Shaping a nanobody to a bacterial PH domain-containing protein

A tyrosine stands on one of the target's helices, with a phenylalanine a turn away, offering a binder both a flat ring and a hydroxyl group. The target is a PH domain-containing protein from the Terrabacteria group, possibly just one domain of it. Every structure and binding outcome here is computed, not measured.

The target: MKNVTKDERENWIINIENTASTISSQLGSAVVDGVFQRYGAHSVENLNPSDLPDVFSELYAIEADLR

The starting nanobody: QVQLQESGGGLVQAGGSLRLSCAASGSISSFLNVGWYRQAPGKEREFVAGIDVFRNTDYADSVKGRFTISRDNAKNTVYLQMNSLKPEDTAVYYCAVAKIYHWPDEFGDLSLMDYWGQGTQVTVSS

A model of the two together, with the target as the first chain:
Amino acid sequence: MKNVTKDERENWIINIENTASTISSQLGSAVVDGVFQRYGAHSVENLNPSDLPDVFSELYAIEADLR
Amino acid sequence: QVQLQESGGGLVQAGGSLRLSCAASGSISSFLNVGWYRQAPGKEREFVAGIDVFRNTDYADSVKGRFTISRDNAKNTVYLQMNSLKPEDTAVYYCAVAKIYHWPDEFGDLSLMDYWGQGTQVTVSS
């Protein structure tokens, strides 16, 4: 299992929050909440650090479609 | 901590080609966004090309169609293929990375970049 350092975790959270904010403003928060819930989380802070890159990749794909 | 090393610079006649490489070491989470920049004598450093981890790209208007940015994630290396070189392309070329993800069309804001290489000289003679 790949470990994420504390500094890496903070950067991933920022990446996720920025992407999630854009998605929520255009499509509503339910889309972002749905992604988090599939990873067993209610918020970005509840995500397992090992899942952060995958969560970002999912949100990135949604935002990429909006651009 | 990230360390960047550019290579591939040199002297080339106008119309020629060069390929620059940017090799990264250290924490790889900061390799999500990579930009190439250049600084000619007496001028401000300017954006040339950028690429993200998903291979989205952006280019300065002055290099579109002539320069191609690419990446090899297995080697943690980004390349800048420079074709149809002009004397105006003479500069020190730097690669840079940001700790936070940014879309490549934002890379014109140099303050987004956190780590910079030491640069490689490209000289294009007429």

Numbering runs sequentially along each chain, not by an antibody scheme. That tyrosine is the target's Tyr60, and the nanobody meets the site with all three binding loops, CDR1, CDR2 and CDR3. Each mutant is made from the baseline, the best design so far, and compared with it.

We begin with methionine in place of the binder's Asp52, a CDR2 residue that only grazes the target's Tyr60. Does this mutant still hold onto the target as well as before?

Prediction: Yes, about as well, and the baseline stays. Met52 rests against Tyr60, and CDR1 gains contacts with the target's Asn11, Asn15 and Phe56. But the binder's Ile100 leaves the target's Ile14, and its Trp103 loses a hydrogen bond to the target's Glu63. Gains and losses may cancel.

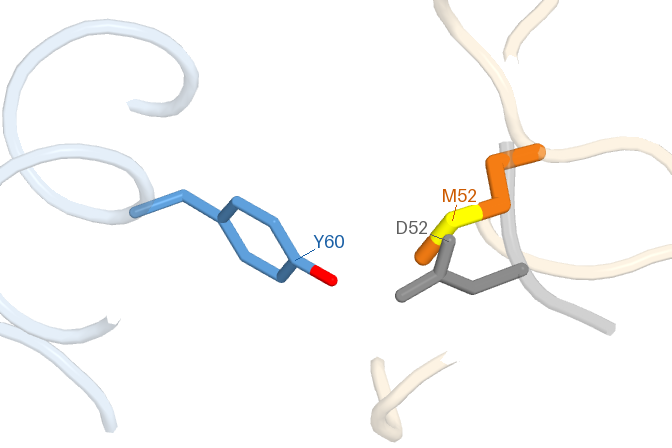
Methionine in place of Asp52 beside Tyr60, with the old side chain gray, the new one orange and the target blue. In every panel, a dashed line is a polar contact in that particular model; some don't hold up in repeat predictions, and the text doesn't count them.

In CDR3, the binder's Lys99 just brushes the target's Asn11. Does asparagine in place of Lys99 improve recognition of the target?

Prediction: No, recognition is essentially unaffected, and we keep lysine. Asn99 only skims the target's Asn11 and Asn15, so neither side chain seems to contribute much.

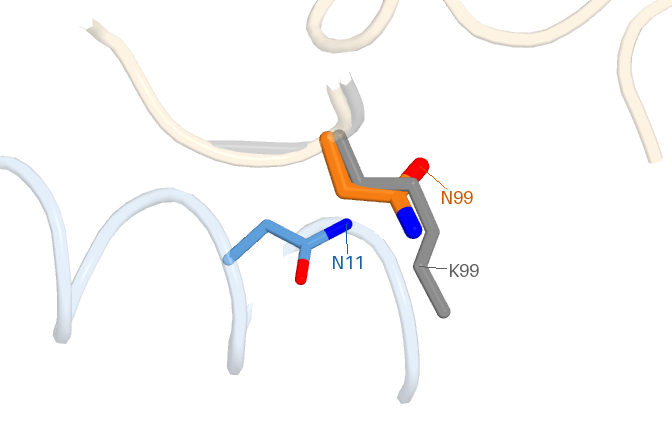
Asparagine in place of Lys99, with the target's Asn11.

The binder's Leu32, in CDR1, lies against the target's Trp12. With isoleucine in place of Leu32, does the mutant lose affinity?

Prediction: Yes, affinity is lost. Ile32 hardly reaches the target's Trp12 or Asn15, and new backbone hydrogen bonds from the binder's Lys99 to the target's Asn11 and Asn15 do not compensate. Isoleucine branches closer to the backbone than leucine, which probably puts its bulk too far from the ring.

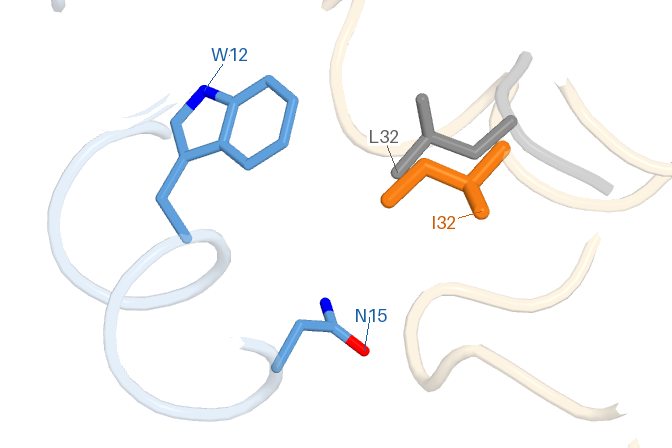
Isoleucine in place of Leu32, with the target's Trp12 and Asn15.

The binder's Trp103, in CDR3, spreads across the target's Tyr60, Glu63, Ala64 and Arg67 and hydrogen-bonds to Glu63. With tyrosine in place of Trp103, does the mutant retain less affinity than the baseline?

Prediction: Yes, it retains less. Tyr103 keeps the hydrogen bond and still lies against Tyr60 and Arg67, but no longer covers Glu63 or Ala64, and the binder's Ile100 slips off the target's Ile14. A single ring appears too small for this patch.

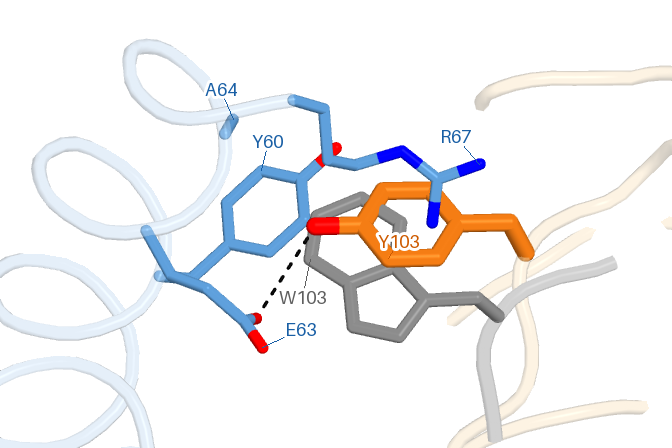
Tyrosine in place of Trp103, with the target's Tyr60, Glu63, Ala64 and Arg67.

Ile100, also in the binder's CDR3, nestles against the target's Asn11 and Ile14. With lysine in place of Ile100, does the nanobody hold on as well as before?

Prediction: No, it holds on less well. Lys100 keeps Ile14 but gives up Asn11, and a new salt bridge between the binder's Glu106 and the target's Arg67 does not make up for it. A compact nonpolar side chain likely fits here better than a flexible, charged one.

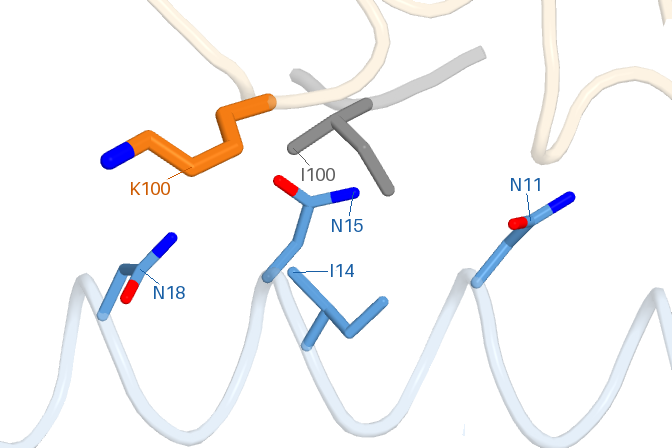
Lysine in place of Ile100, with the target's Asn11, Ile14, Asn15 and Asn18.

In CDR2, the binder's Phe54 sits against the target's Phe56, Ser57 and Tyr60. Does leucine in place of Phe54 improve recognition?

Prediction: No, recognition worsens sharply. Leu54 reaches only Tyr60. Leucine is hydrophobic too, so what is missing is probably the breadth of a flat ring.

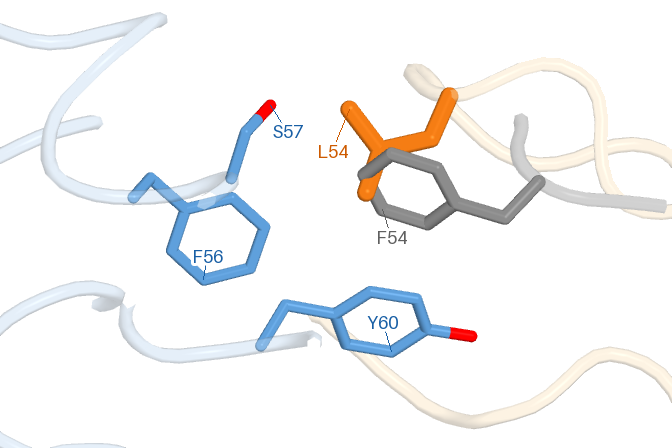
Leucine in place of Phe54, with the target's Phe56, Ser57 and Tyr60.

Return to the binder's Trp103, which covers the target's helix from Tyr60 to Arg67 and hydrogen-bonds to Glu63. With glutamine in place of Trp103, does the mutant lose affinity?

Prediction: Yes, a great deal. Gln103 scarcely meets Tyr60, and other contacts go too: the binder's Ser27 with the target's Glu8, its Ile100 with Ile14, and its Asp105 with Arg67. Tryptophan, tyrosine and glutamine rank in order of ring surface, suggesting that a large ring steadies the wider interface.

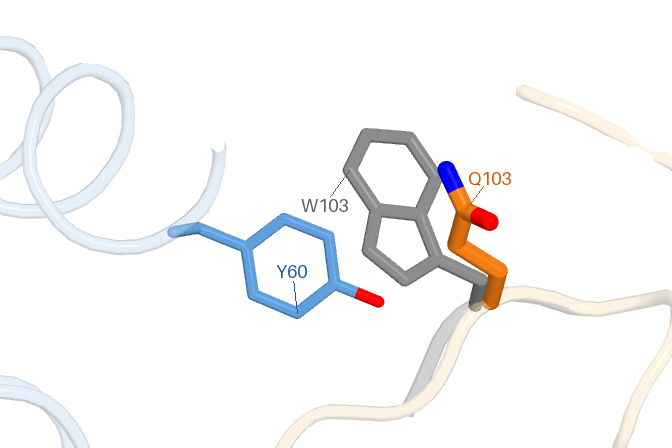
Glutamine in place of Trp103 near the target's Tyr60, with the old binder laid onto the new pose.

Now put tryptophan in place of the binder's Phe54, the ring against the target's Phe56, Ser57 and Tyr60. Does this mutant retain less affinity than the baseline?

Prediction: No, it holds more, and it becomes the baseline. Trp54 touches the same target residues, presumably covering them more fully. The order here, leucine below phenylalanine below tryptophan, again follows aromatic surface.

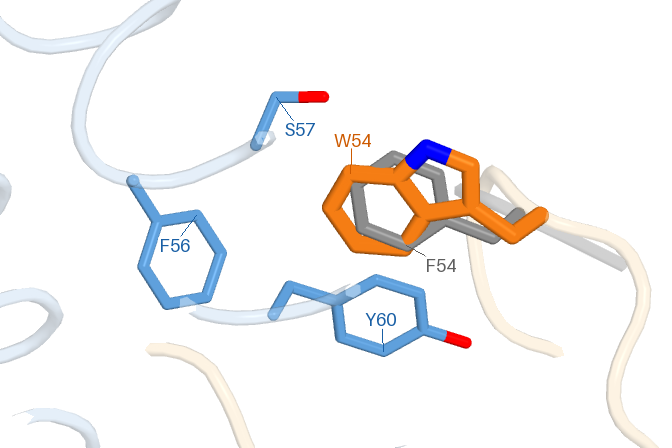
Tryptophan in place of Phe54, with the target's Phe56, Ser57 and Tyr60.

Nearby in CDR2, the binder's Asn56 hydrogen-bonds to the target's Tyr60. With tyrosine in place of Asn56, does the nanobody still hold on as well?

Prediction: Yes, and even better, so the baseline now carries both Trp54 and Tyr56. Yet the hydrogen bond is gone, and the new ring has only glancing contact with Tyr60. Its contacts do not explain the gain.

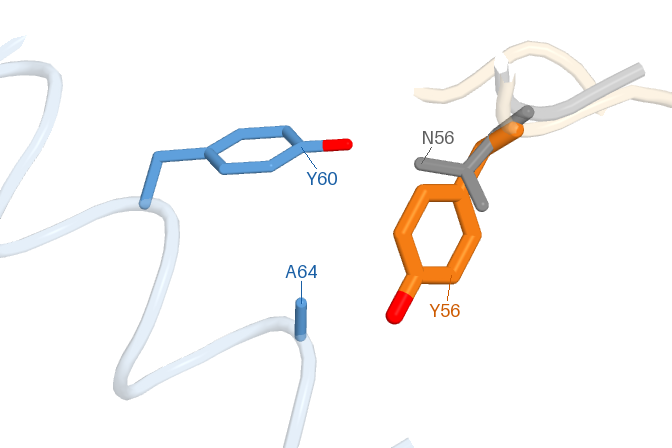
Tyrosine in place of Asn56, with the target's Tyr60 and Ala64.

The binder's Tyr101, in CDR3, leans on the target's Phe56 and Tyr60 and makes a backbone hydrogen bond with the target's Asn15. Does histidine in place of Tyr101 improve recognition?

Prediction: No, recognition is far worse. His101 keeps the same partners, so these alone cannot account for the drop. Perhaps its smaller, more polar ring is a poor match for the target's aromatic pair.

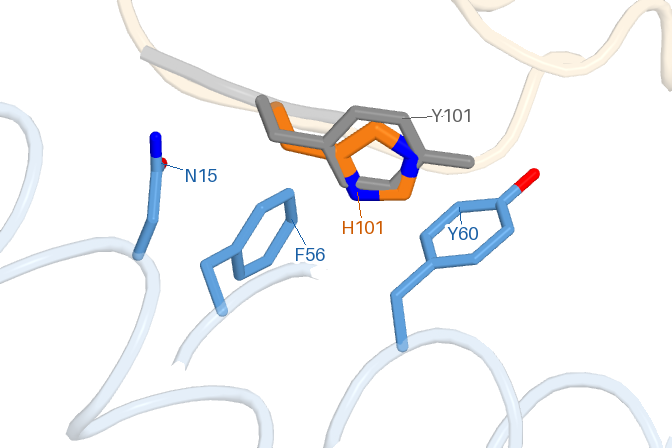
Histidine in place of Tyr101, with the target's Asn15, Phe56 and Tyr60.

In the current baseline, the binder's Ser29, in CDR1, lightly touches the target's Glu8. With arginine in place of Ser29, does the mutant lose affinity?

Prediction: Yes, severely. We might expect arginine to pair with glutamate, but the modelling finds no reliable placement for this mutant on the target. That leaves no contacts to interpret, and a nearby opposite charge is evidently no guarantee.

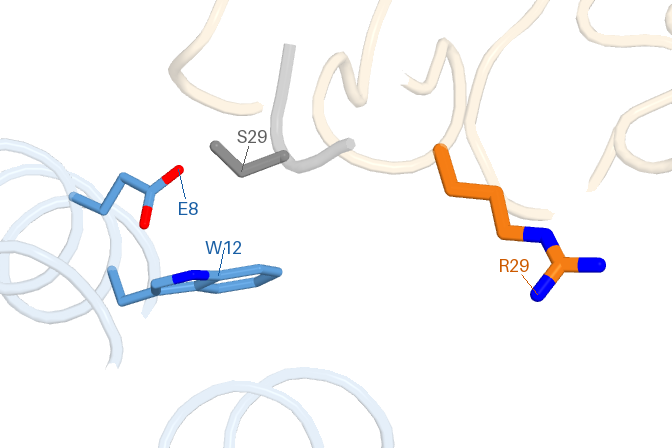
Arginine in place of Ser29, laid onto the earlier design's pose, with the target's Glu8 and Trp12.

Asparagine in place of the binder's Lys99 comes up again, now alongside Trp54 and Tyr56, with the lysine still just brushing the target's Asn11. Does this mutant retain less affinity than the baseline?

Prediction: No, it retains about the same, and lysine stays. Asn99 remains at the fringe of Asn11, while the binder's Leu32 picks up the target's Phe56. This exchange seems to matter little in either background.

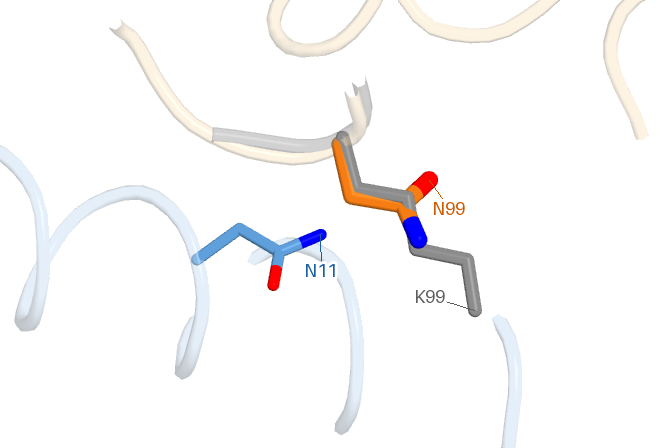
Asparagine in place of Lys99, with the target's Asn11.

Next comes glutamine in place of the binder's Ser29, with its light touch on the target's Glu8. Does the nanobody hold on as well as before?

Prediction: Yes, about as well, leaving the baseline unchanged. Gln29 hydrogen-bonds to the backbone of Glu8 and rests on both Glu8 and the target's Trp12, with no clear benefit. Since glutamine fits, arginine's trouble may lie in its charge or extra length.

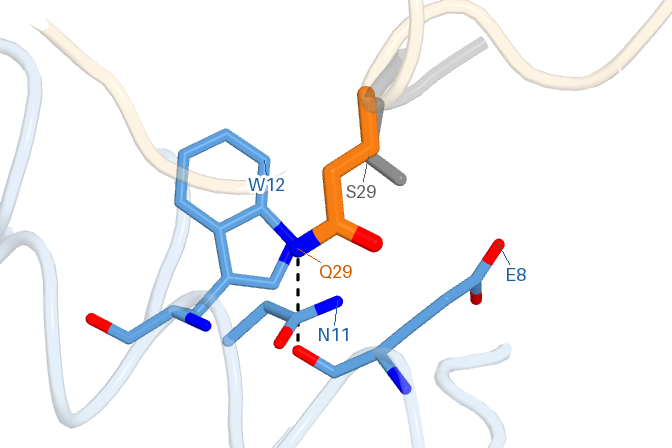
Glutamine in place of Ser29, with the target's Glu8, Asn11 and Trp12.

The binder's Asp105, in CDR3, forms a salt bridge with Arg67, the last residue of the target sequence. Does arginine in place of Asp105 improve recognition?

Prediction: No, recognition worsens greatly, and no dependable model of the complex emerges. The mutation removes the salt bridge and would bring two positive charges together; either could be responsible.

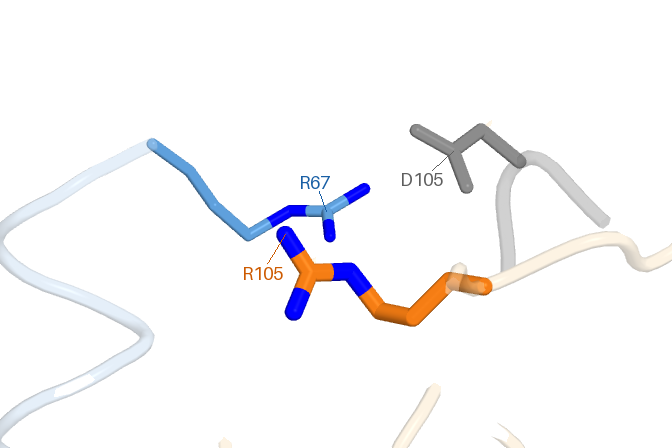
Arginine in place of Asp105, laid onto the earlier design's pose, with the target's Arg67.

Take the same salt bridge to the target's Arg67, and put glycine in place of the binder's Asp105. Does this mutant lose affinity?

Prediction: Yes, heavily, and its position on the target is again uncertain. Glycine brings no repelling charge, so losing the aspartate may be enough to explain both results, although glycine could also loosen the loop.

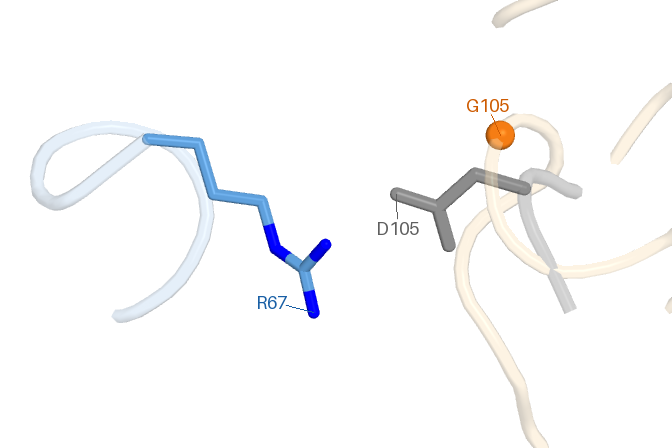
Glycine in place of Asp105, with the target's Arg67.

In the current baseline, the binder's Asp52 both presses against the target's Tyr60 and hydrogen-bonds to it. With tyrosine in place of Asp52, does the mutant retain less affinity?

Prediction: Yes, far less, with no trustworthy bound arrangement. Flexible methionine is tolerated here in the starting design, whereas a rigid ring may find no room beside the binder's Trp54 and Tyr56. The backgrounds differ, so that reading is tentative.

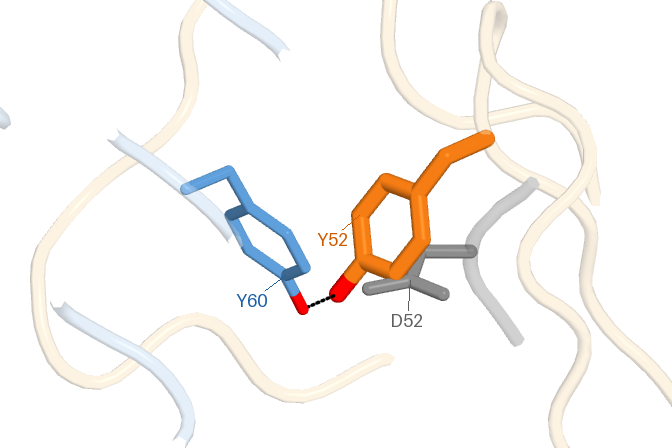
Tyrosine in place of Asp52, with the target's Tyr60.

The binder's Tyr56 only skims the target's Tyr60. With arginine in place of Tyr56, does the nanobody hold on as well as before?

Prediction: No, it holds on much less well. Arg56 settles against Tyr60, but the binder's Asp52 stops doing so. Asparagine and arginine both engage Tyr60 more directly than tyrosine does and both fare worse, so the ring may help by supporting its neighbors in CDR2.

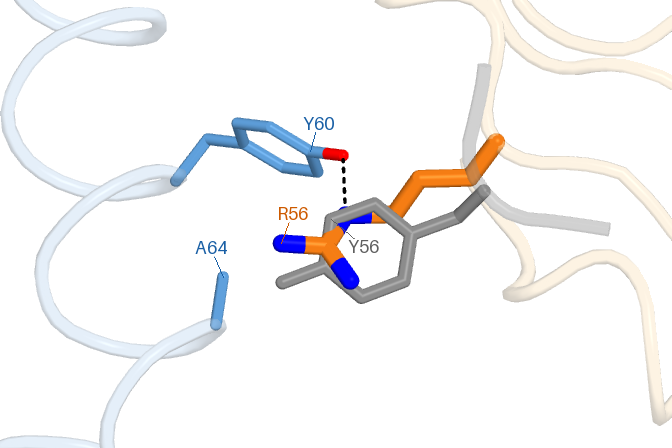
Arginine in place of Tyr56, with the target's Tyr60 and Ala64.

Back in CDR3, the binder's Tyr101 links the target's Asn15 with its Phe56 and Tyr60. Does threonine in place of Tyr101 improve recognition?

Prediction: No, recognition falls steeply, and the mutant cannot be placed with confidence. Threonine has a hydroxyl too, but is probably much too short to reach the target's rings.

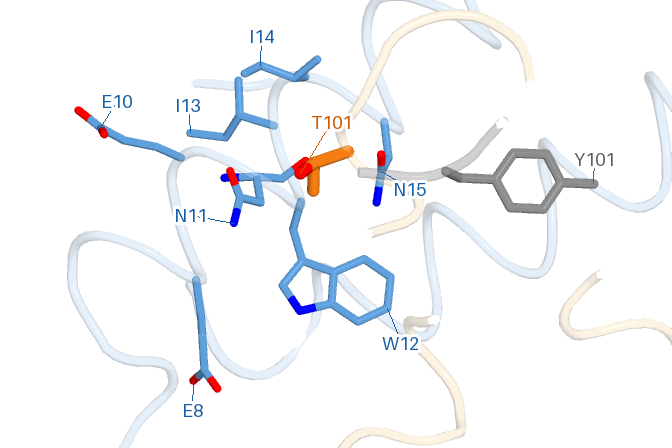
Threonine in place of Tyr101, laid onto the earlier design's pose, with the target's Glu8 and Glu10 through Asn15.

Consider leucine in place of the binder's Tyr101, the same ring against the target's Phe56 and Tyr60. Does this mutant lose affinity?

Prediction: Yes, by a wide margin, again without a convincing bound structure. Neither a smaller ring, a hydroxyl nor nonpolar bulk substitutes, which suggests that this spot needs a full-sized aromatic side chain.

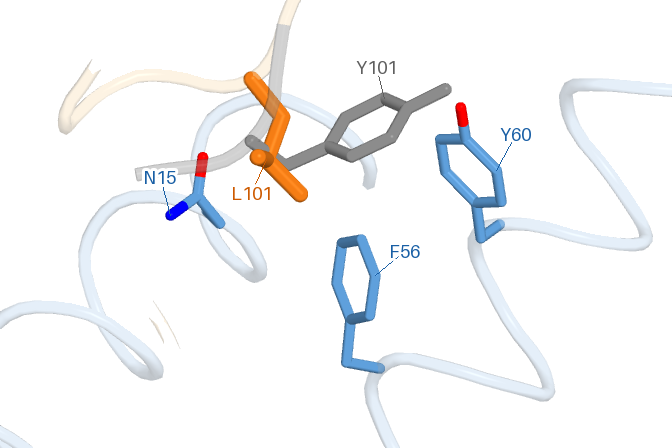
Leucine in place of Tyr101, with the target's Asn15, Phe56 and Tyr60.

The best design overall carries two mutations, tryptophan in place of Phe54 and tyrosine in place of Asn56. It is predicted to bind far better than the starting nanobody, and its interface is modelled with confidence.

Its sequence: QVQLQESGGGLVQAGGSLRLSCAASGSISSFLNVGWYRQAPGKEREFVAGIDVWRYTDYADSVKGRFTISRDNAKNTVYLQMNSLKPEDTAVYYCAVAKIYHWPDEFGDLSLMDYWGQGTQVTVSS

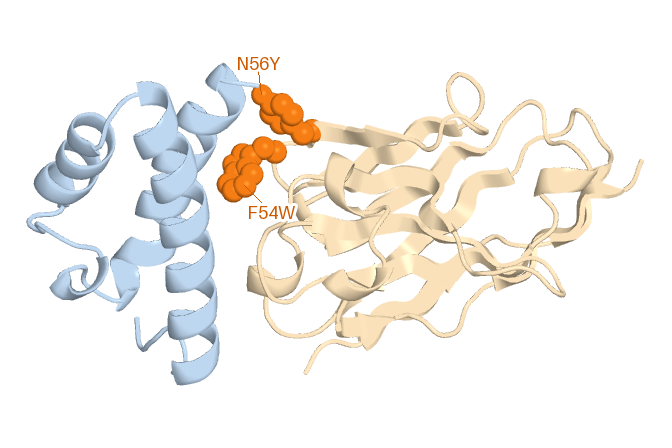
The whole final complex, with the target pale blue, the binder pale orange and the side chains that differ from the start as orange spheres.

So what does this target want from a binder? The predictions favor large aromatic side chains gathered around its Tyr60: tryptophan at binder position 54 over the target's Phe56 and Ser57, tyrosine at 101 against Phe56, and tryptophan at 103 along Glu63, Ala64 and Arg67. They also favor tyrosine at 56, though its role is unclear. Around this core, they favor the binder's Asp105 paired with the target's Arg67, its Leu32 on Trp12, and its Ile100 on Asn11 and Ile14. Aspartate at 52 hydrogen-bonds to Tyr60 in the final model, though methionine does about as well in the starting design.

The predictions argue against shrinking the rings at binder positions 54, 101 and 103, adding a ring at 52, removing the acid at 105, or placing isoleucine at 32, lysine at 100, or arginine at 29 or 56. Asparagine at 99 and glutamine at 29 make little computed difference: a new contact is not, by itself, an improvement.